Our target is a response regulator receiver domain-containing protein from Haloferacales, with this sequence: MTEGDALILAVASRSRNLELMTKLLDEAGYRVLTADDIDEFDELLQEADGVSLTVLDIDGFTGEIWDRCERLQSLDVPILVLAKRLSSEVRQKALSLGARQLLEKPVRKGELRQSVQSLVAVQRPSE

We start from a minibinder of 65 residues: MRITIRSVRRNGRRRKQVRIRRRGEPARWVWISLRQYLELYELLRRRGRLYYYGGELRIEVEVEA

Structure prediction before any mutation:
Amino acid sequence: MTEGDALILAVASRSRNLELMTKLLDEAGYRVLTADDIDEFDELLQEADGVSLTVLDIDGFTGEIWDRCERLQSLDVPILVLAKRLSSEVRQKALSLGARQLLEKPVRKGELRQSVQSLVAVQRPSE
Amino acid sequence: MRITIRSVRRNGRRRKQVRIRRRGEPARWVWISLRQYLELYELLRRRGRLYYYGGELRIEVEVEA
Repeated sequence: MTEGDALILAVASRSRNLELMTKLLDEAGYRVLTADDIDEFDELLQEADGVSLTVLDIDGFTGEIWDRCERLQSLDVPILVLAKRLSSEVRQKALSLGARQLLEKPVRKGELRQSVQSLVAVQRPSE
Repeated sequence: MRITIRSVRRNGRRRKQVRIRRRGEPARWVWISLRQYLELYELLRRRGRLYYYGGELRIEVEVEA
């Protein structure tokens, strides 16, 4: 069984956006763990093993979110950043902390699915 | 029987619960740790369905019993 091998951490401060991401990732066959606040995010980083990718919607979080990107980088976990506005400051900060891709919202479902697939593809070469 | 896990916000914190419903018996939600939730998620994810009810994430499976 190849479906559901990749574990995705979906993080967003707005519950509706998190719900949409979670449904899309689940429908695509991924294992999905969710966090809608920093404390939950921290708990998942401590307890979950084998996270293949974090999809991180930064809108609505304070600057503390960047500390979590730094932690993900130290754990060698790829990061896909979603933001309503990708200013040069946000872009530079995210890339310096190891973000592998940045997408400006609104993001089409196909674009999000393709980006996630691309970022986890190293674990699924036979696709 | 039906096993459901959910993630709920209570008193500003995200917490986890499981409910086990057997035929003819009342069922209630029981608080569980994040570790217990992750273990149950792994058991349930392939045979169950993920859905939202009232904004709450749930994973649920029907098991013959």

The site has an acidic patch, made of target Asp36, Asp37, Glu40, Glu43 and Glu47. Beside it runs a strand carrying Arg31, Val32 and Leu33, and beyond that lies a helix with Glu19, Thr22, Lys23 and Asp26. The binder meets this surface with its helix and its strands, and its Arg9, Arg14 and Lys16 form salt bridges to the acidic patch.

Every structure and every change in binding here is a prediction, not a measurement. We compare each variant with the baseline, the best design so far.

We begin in the binder's helix with R35W/Y41K/E42D, which is predicted to destabilize the complex severely. In the baseline, binder Arg35 pairs with target Glu47, and binder Glu42 with target Arg31. Binder Tyr41 rests on target Arg31 and Leu33 and hydrogen-bonds to the Val32 backbone. The variant cannot be placed reliably. A lysine beside target Arg31 may be repelled, but any of the three edits could be responsible.

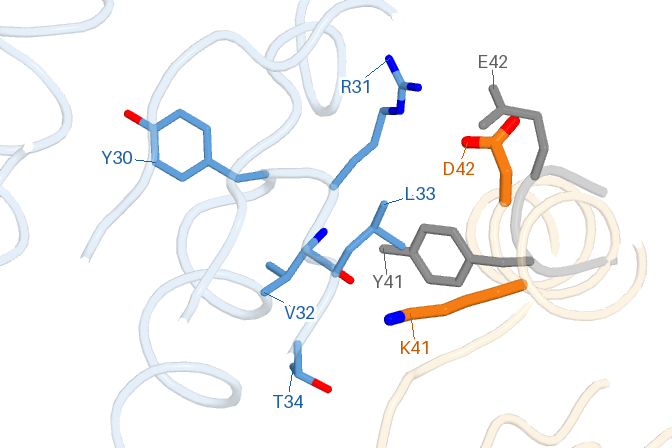
Y41K/E42D laid onto the baseline pose near target Arg31, Val32 and Leu33, with old side chains gray, new ones orange and target residues blue. The close-ups each come from a single predicted structure, whose polar contacts are dashed; some don't hold up in repeat predictions, and the text doesn't count them.

Next comes Y52W, in the binder's third strand, and the predicted effect is negative. The tyrosine lies against target Glu19 and Lys23. Tryptophan keeps both neighbors and reaches Leu18 as well, so the contacts alone don't explain the loss.

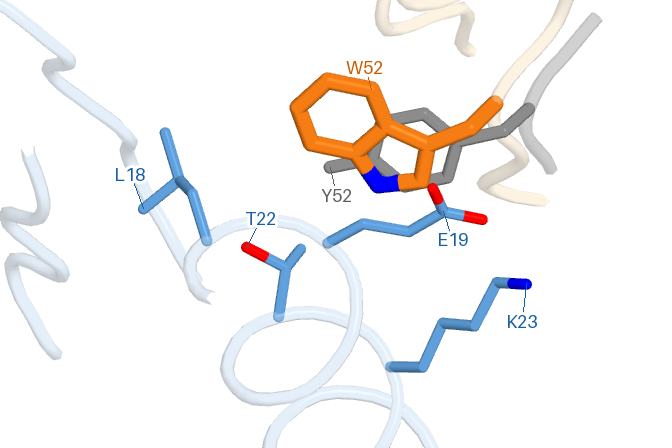
Y52W beside target Leu18, Glu19, Thr22 and Lys23.

With L38K/R46K, both in the helix, the binder is predicted to bind far more weakly. Its Leu38 sits on target Leu33 and Glu47, while its Arg46 has no lasting partner, and the variant has no dependable pose. The likelier culprit is L38K, which puts a charge against a hydrophobic side chain, though the edits aren't separated.

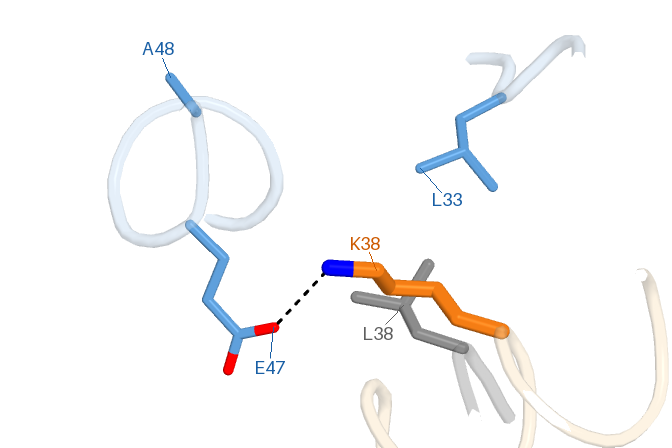
L38K near target Leu33, Glu47 and Ala48.

E42R reverses a charge on the binder's helix and is predicted to be harmful. The glutamate's salt bridge to target Arg31 gives way to an arginine that only grazes target Asp5 and Arg31. Elsewhere, binder Tyr41 gains packing against target Val32, but binder Arg35 loses its bridge to target Glu47. The lost charge pairs plausibly outweigh the gain.

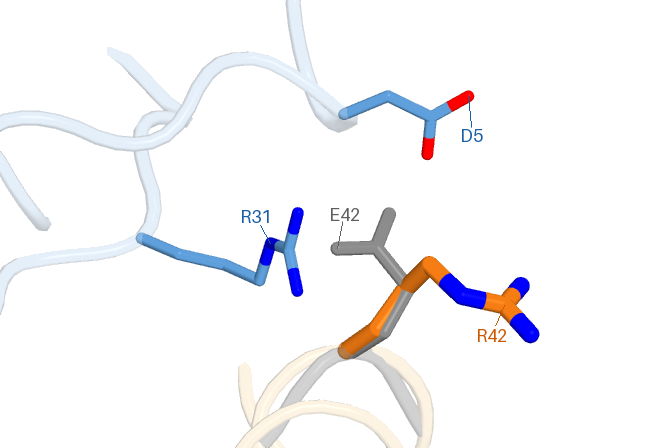
E42R near target Asp5 and Arg31, with the old binder laid onto the new pose.

For K16R/R45M, the predicted effect is strongly negative. Binder Lys16, in the second strand, pairs with target Glu40, and binder Arg45, in the helix, leans on target Arg31 despite their like charges. Keeping one charge and removing a repulsion sounds benign, yet no trustworthy pose emerges, and the cause stays open.

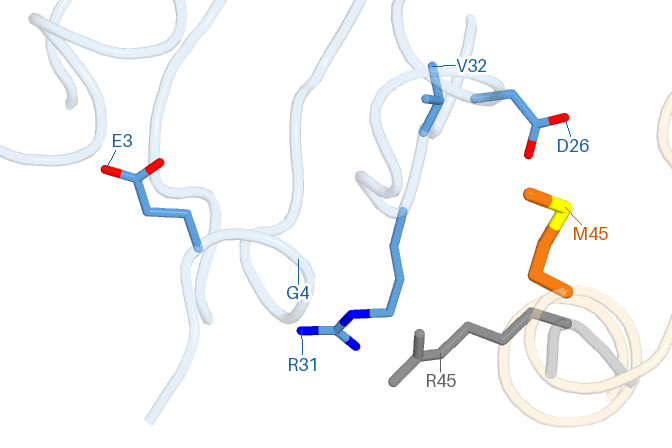
R45M near target Asp26, Arg31 and Val32.

The helix edits L34Y/R46N are predicted to be very harmful. Binder Leu34 nestles among target Glu43, Leu44 and Glu47, whereas binder Arg46 holds on to nothing steadily. Tyrosine may be too bulky for the leucine's place, but with two edits and no reliable structure, that is only an inference.

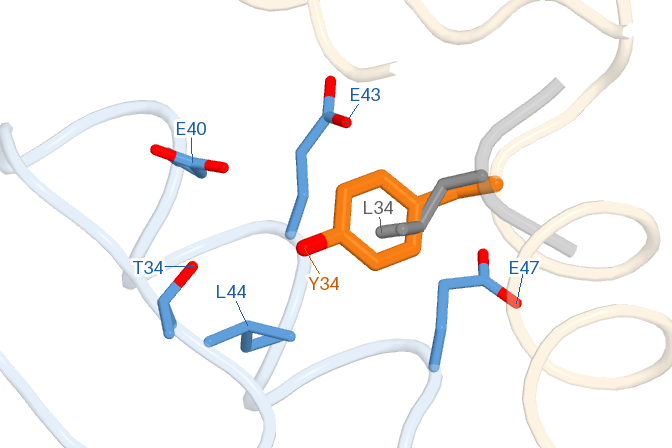
L34Y among target Glu40, Glu43, Leu44 and Glu47.

Now take R10H/R21E, in the binder's first and second strands. This pair is predicted to stabilize the complex, and it becomes the baseline. Neither position has a steady contact with the target, before or after. The one addition is elsewhere, as binder Leu38 now also meets target Ala48. Trimming the positive charge of an arginine-rich binder might help its fold, but the contacts offer no direct explanation.

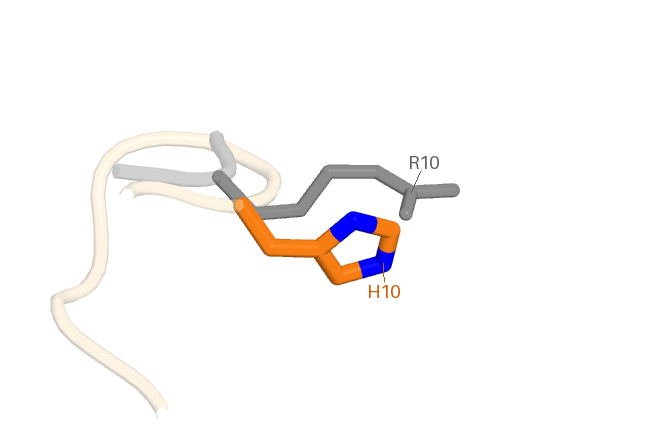
R10H, with no target residue close enough to be drawn.

On this baseline we see E42R again, and it is predicted to destabilize the complex greatly. The edit removes the glutamate that pairs with target Arg31, and this time the binder finds no convincing position. Presumably another positive charge is unwelcome where binder Arg45 already lies against target Arg31.

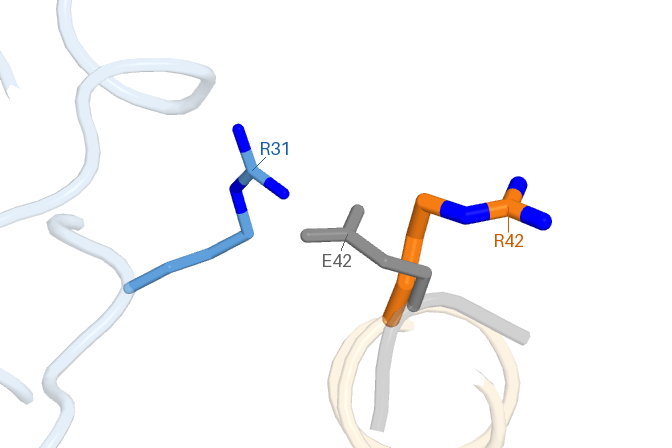
E42R beside target Arg31.

Moving to the third strand, the L50R variant is predicted to bind much more weakly. In the starting design, binder Leu50 lies against target Thr22 and Asp26. You might expect arginine to pair with that aspartate, but there is no dependable pose to show it. The spot seems to prefer a compact, nonpolar side chain.

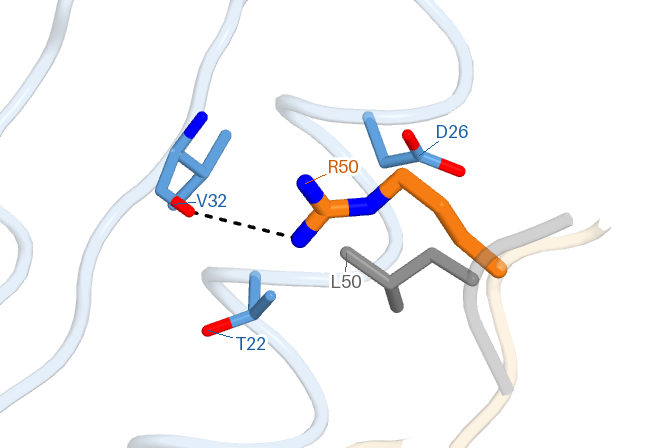
L50R near target Thr22, Asp26 and Val32.

Two residues along, Y52D has a sharply negative predicted effect. The baseline's tyrosine covers target Glu19, Thr22 and Lys23, and the variant's placement is uncertain. Aspartate gives up the ring and brings a negative charge toward target Glu19, and either could be costly.

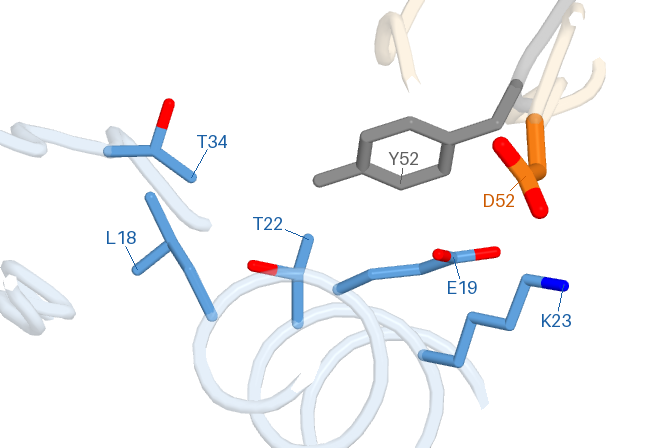
Y52D facing target Glu19, Thr22 and Lys23.

Back in the helix, E42L/R45K is predicted to be harmful. Binder Lys45 rests on target Arg31 as the arginine did. Binder Leu42 touches Arg31 too, but cannot form the glutamate's salt bridge. This suggests that packing alone doesn't repay the lost charge pair while position 45 stays positive.

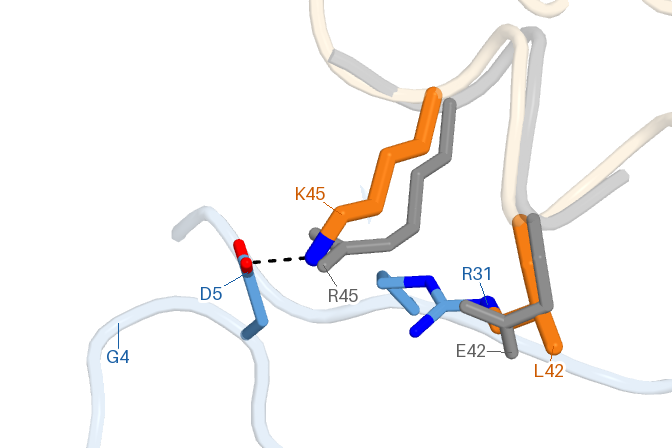
E42L/R45K near target Gly4, Asp5 and Arg31.

In the same region, Y41E/E42R/R45Y is predicted to be helpful, and all three edits carry forward. Binder Glu41 takes over the salt bridge to target Arg31 and still touches Leu33, though the old hydrogen bond to Val32 is gone. Binder Arg42 merely brushes Arg31. Binder Tyr45, replacing an arginine that simply leaned on Arg31, lies against target Tyr30 and Arg31 and hydrogen-bonds to their backbone.

Notice that E42R, twice unfavorable alone, is part of this set. Its new neighbors may compensate for it, but we can't assign the gain to any one edit.

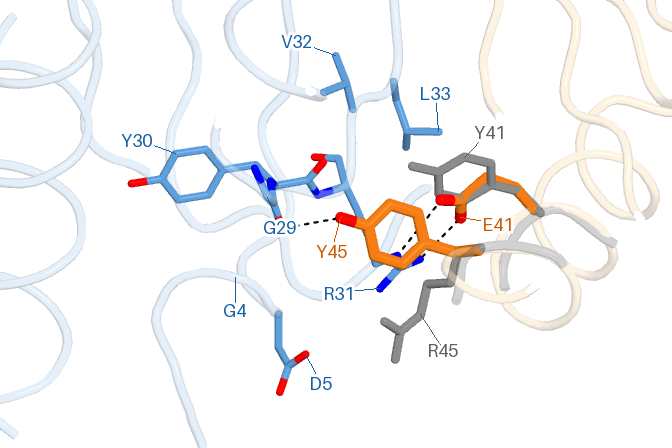
Y41E/R45Y along target Tyr30, Arg31, Val32 and Leu33.

E41F then changes that new glutamate. The variant is predicted to bind more tightly and becomes the baseline. The salt bridge to target Arg31 disappears, and the phenyl ring settles against target Leu7, Arg31, Val32 and Leu33. Binder Tyr45 also gains a hydrogen bond to the target's Val32 backbone. Here a single edit earns the credit, and the likely lesson is that covering this largely nonpolar patch is worth more than an exposed charge pair.

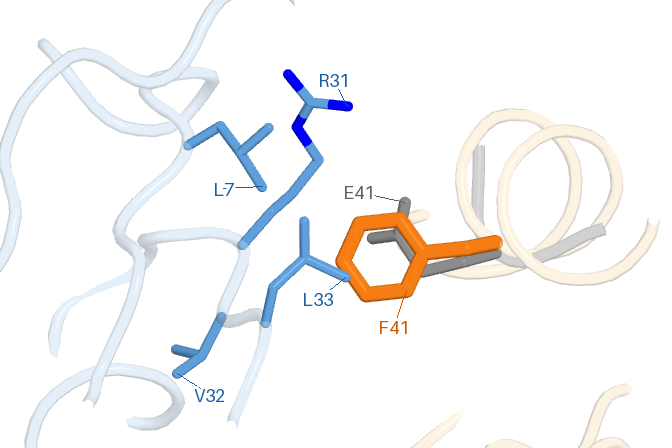
E41F against target Leu7, Arg31, Val32 and Leu33.

Y45R/Y52F edits the helix and the third strand together, and the predicted effect is heavily negative. Binder Tyr45 has been resting on target Arg31 and hydrogen-bonding to Asp26 and to the backbone of Tyr30 and Val32. Arginine offers just a backbone hydrogen bond with Arg31, and binder Leu38 loses touch with target Ala48. Binder Phe52 keeps the tyrosine's contacts, so suspicion falls on position 45.

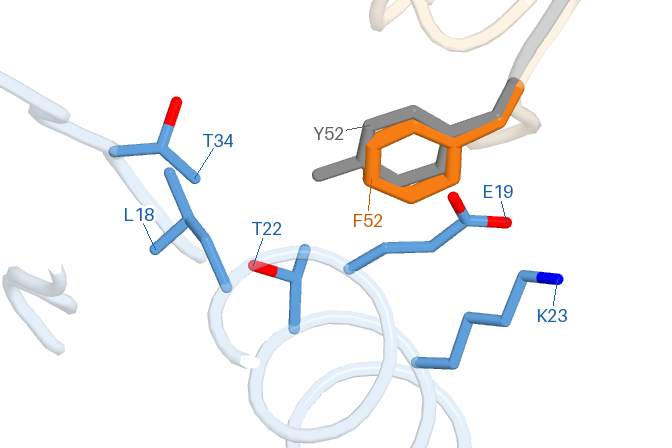
Y52F beside target Glu19, Thr22 and Lys23.

The combination E39A/Y45P/Y52W is predicted to destabilize the complex. Binder position 39, in the helix, has no stable contact either way. Pro45 loses all the tyrosine's interactions, and proline tends to disrupt helices. Binder Trp52 meets target Leu18 and Glu19 but leaves Thr22 and Lys23. Either of the latter two edits could contribute.

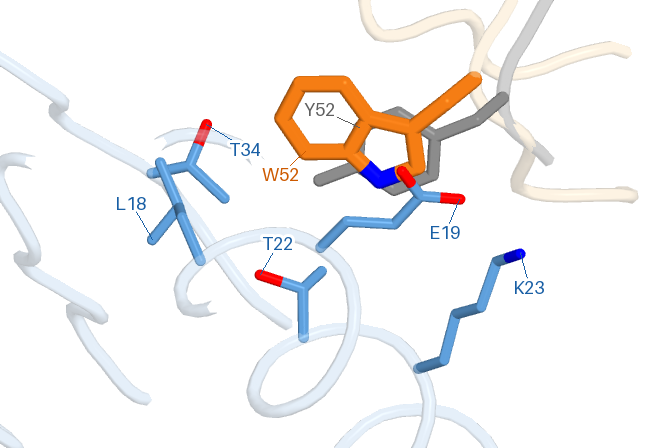
Y52W near target Leu18, Glu19, Thr22 and Lys23.

For R46N/Y52F, the predicted effect is positive, and both edits join the baseline. Going in, binder Arg46 now reaches from the helix to pair with target Asp5 and hydrogen-bond to the backbone of Gly4 and Gly29. The shorter asparagine instead hydrogen-bonds to Asp5 and sits against target Arg31. Binder Phe52 again covers target Glu19, Thr22 and Lys23, so the hydroxyl looks dispensable. Less positive charge near Arg31 may help, although neither edit is tested alone.

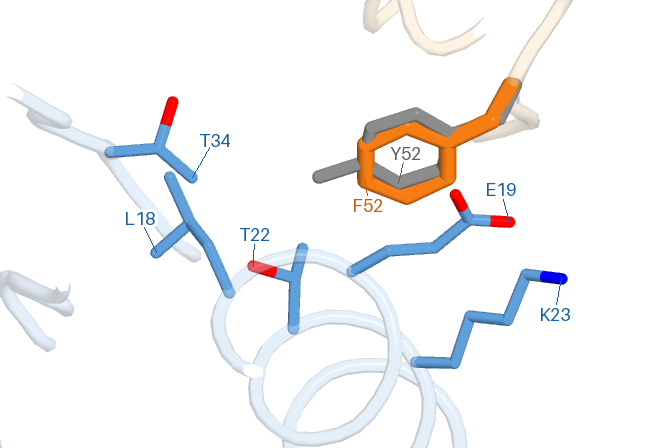
Y52F with target Leu18, Glu19, Thr22 and Lys23.

With R14Q/R35L/Y45T, the binder is predicted to bind far more weakly. Its Arg14, in the second strand, bridges to target Asp36 and Glu40. Glutamine hydrogen-bonds to the former and touches the latter, but has no charge to offer. Binder Thr45 keeps contact with target Arg31 while losing the tyrosine's hydrogen bonds. Binder Leu35 makes fuller contact with target Glu47 than arginine did, and binder Leu50 regains target Asp26, while binder Leu38 loses target Ala48. The missing polar interactions at 14 and 45 probably dominate, in shares we can't tell.

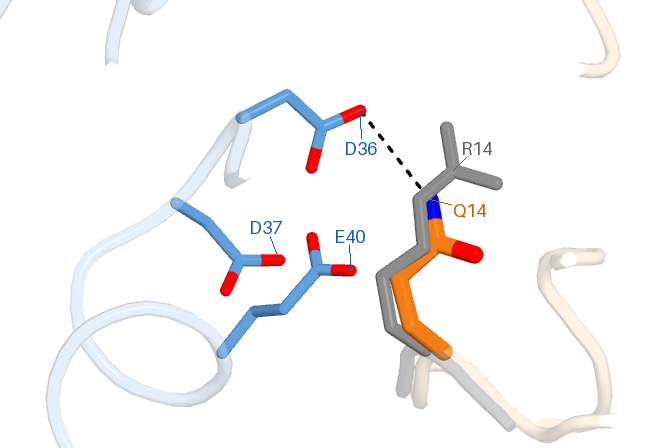
R14Q facing target Asp36, Asp37 and Glu40.

That leaves R10H/R21E/Y41F/E42R/R45Y/R46N/Y52F as the best design overall. It is predicted to bind far more tightly than the start, and its interface is modelled with confidence. Here is its sequence: MRITIRSVRHNGRRRKQVRIERRGEPARWVWISLRQYLELFRLLYNRGRLYFYGGELRIEVEVEA

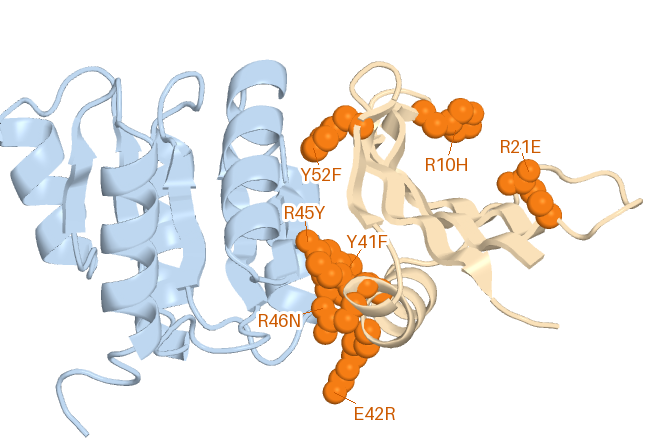
The whole final complex, with the target pale blue, the binder pale orange and side chains that differ from the start as orange spheres.

So what does this target want from a binder? At the acidic patch, the predictions favor positive side chains. Binder Arg9 pairs with target Asp36 and Asp37, Arg13 with Glu43, Arg14 with Asp36 and Glu40, and Lys16 with Glu40. Across the middle they favor nonpolar ones, with binder Leu34 on target Leu44, binder Leu38 on target Leu33 and Ala48, and binder Phe41 over target Leu7, Arg31, Val32 and Leu33.

At binder position 45 they favor tyrosine, which can lie on target Arg31 while hydrogen-bonding to Asp26 and the nearby backbone, with a neutral, polar asparagine next door at 46. Against the target helix bearing Thr22, they favor leucine at binder position 50 and a single aromatic ring at 52.

The predictions argue against charges at binder positions 50 and 52, and against tryptophan at 52. Less directly, since those edits come in combinations, they argue against lysine at 38, tyrosine at 34, and giving up Arg14 or Tyr45. And although the site is largely acidic, they discourage crowding positive charge around target Arg31: arginine at binder position 42 is carried forward only once its neighbors at 41 and 45 change with it.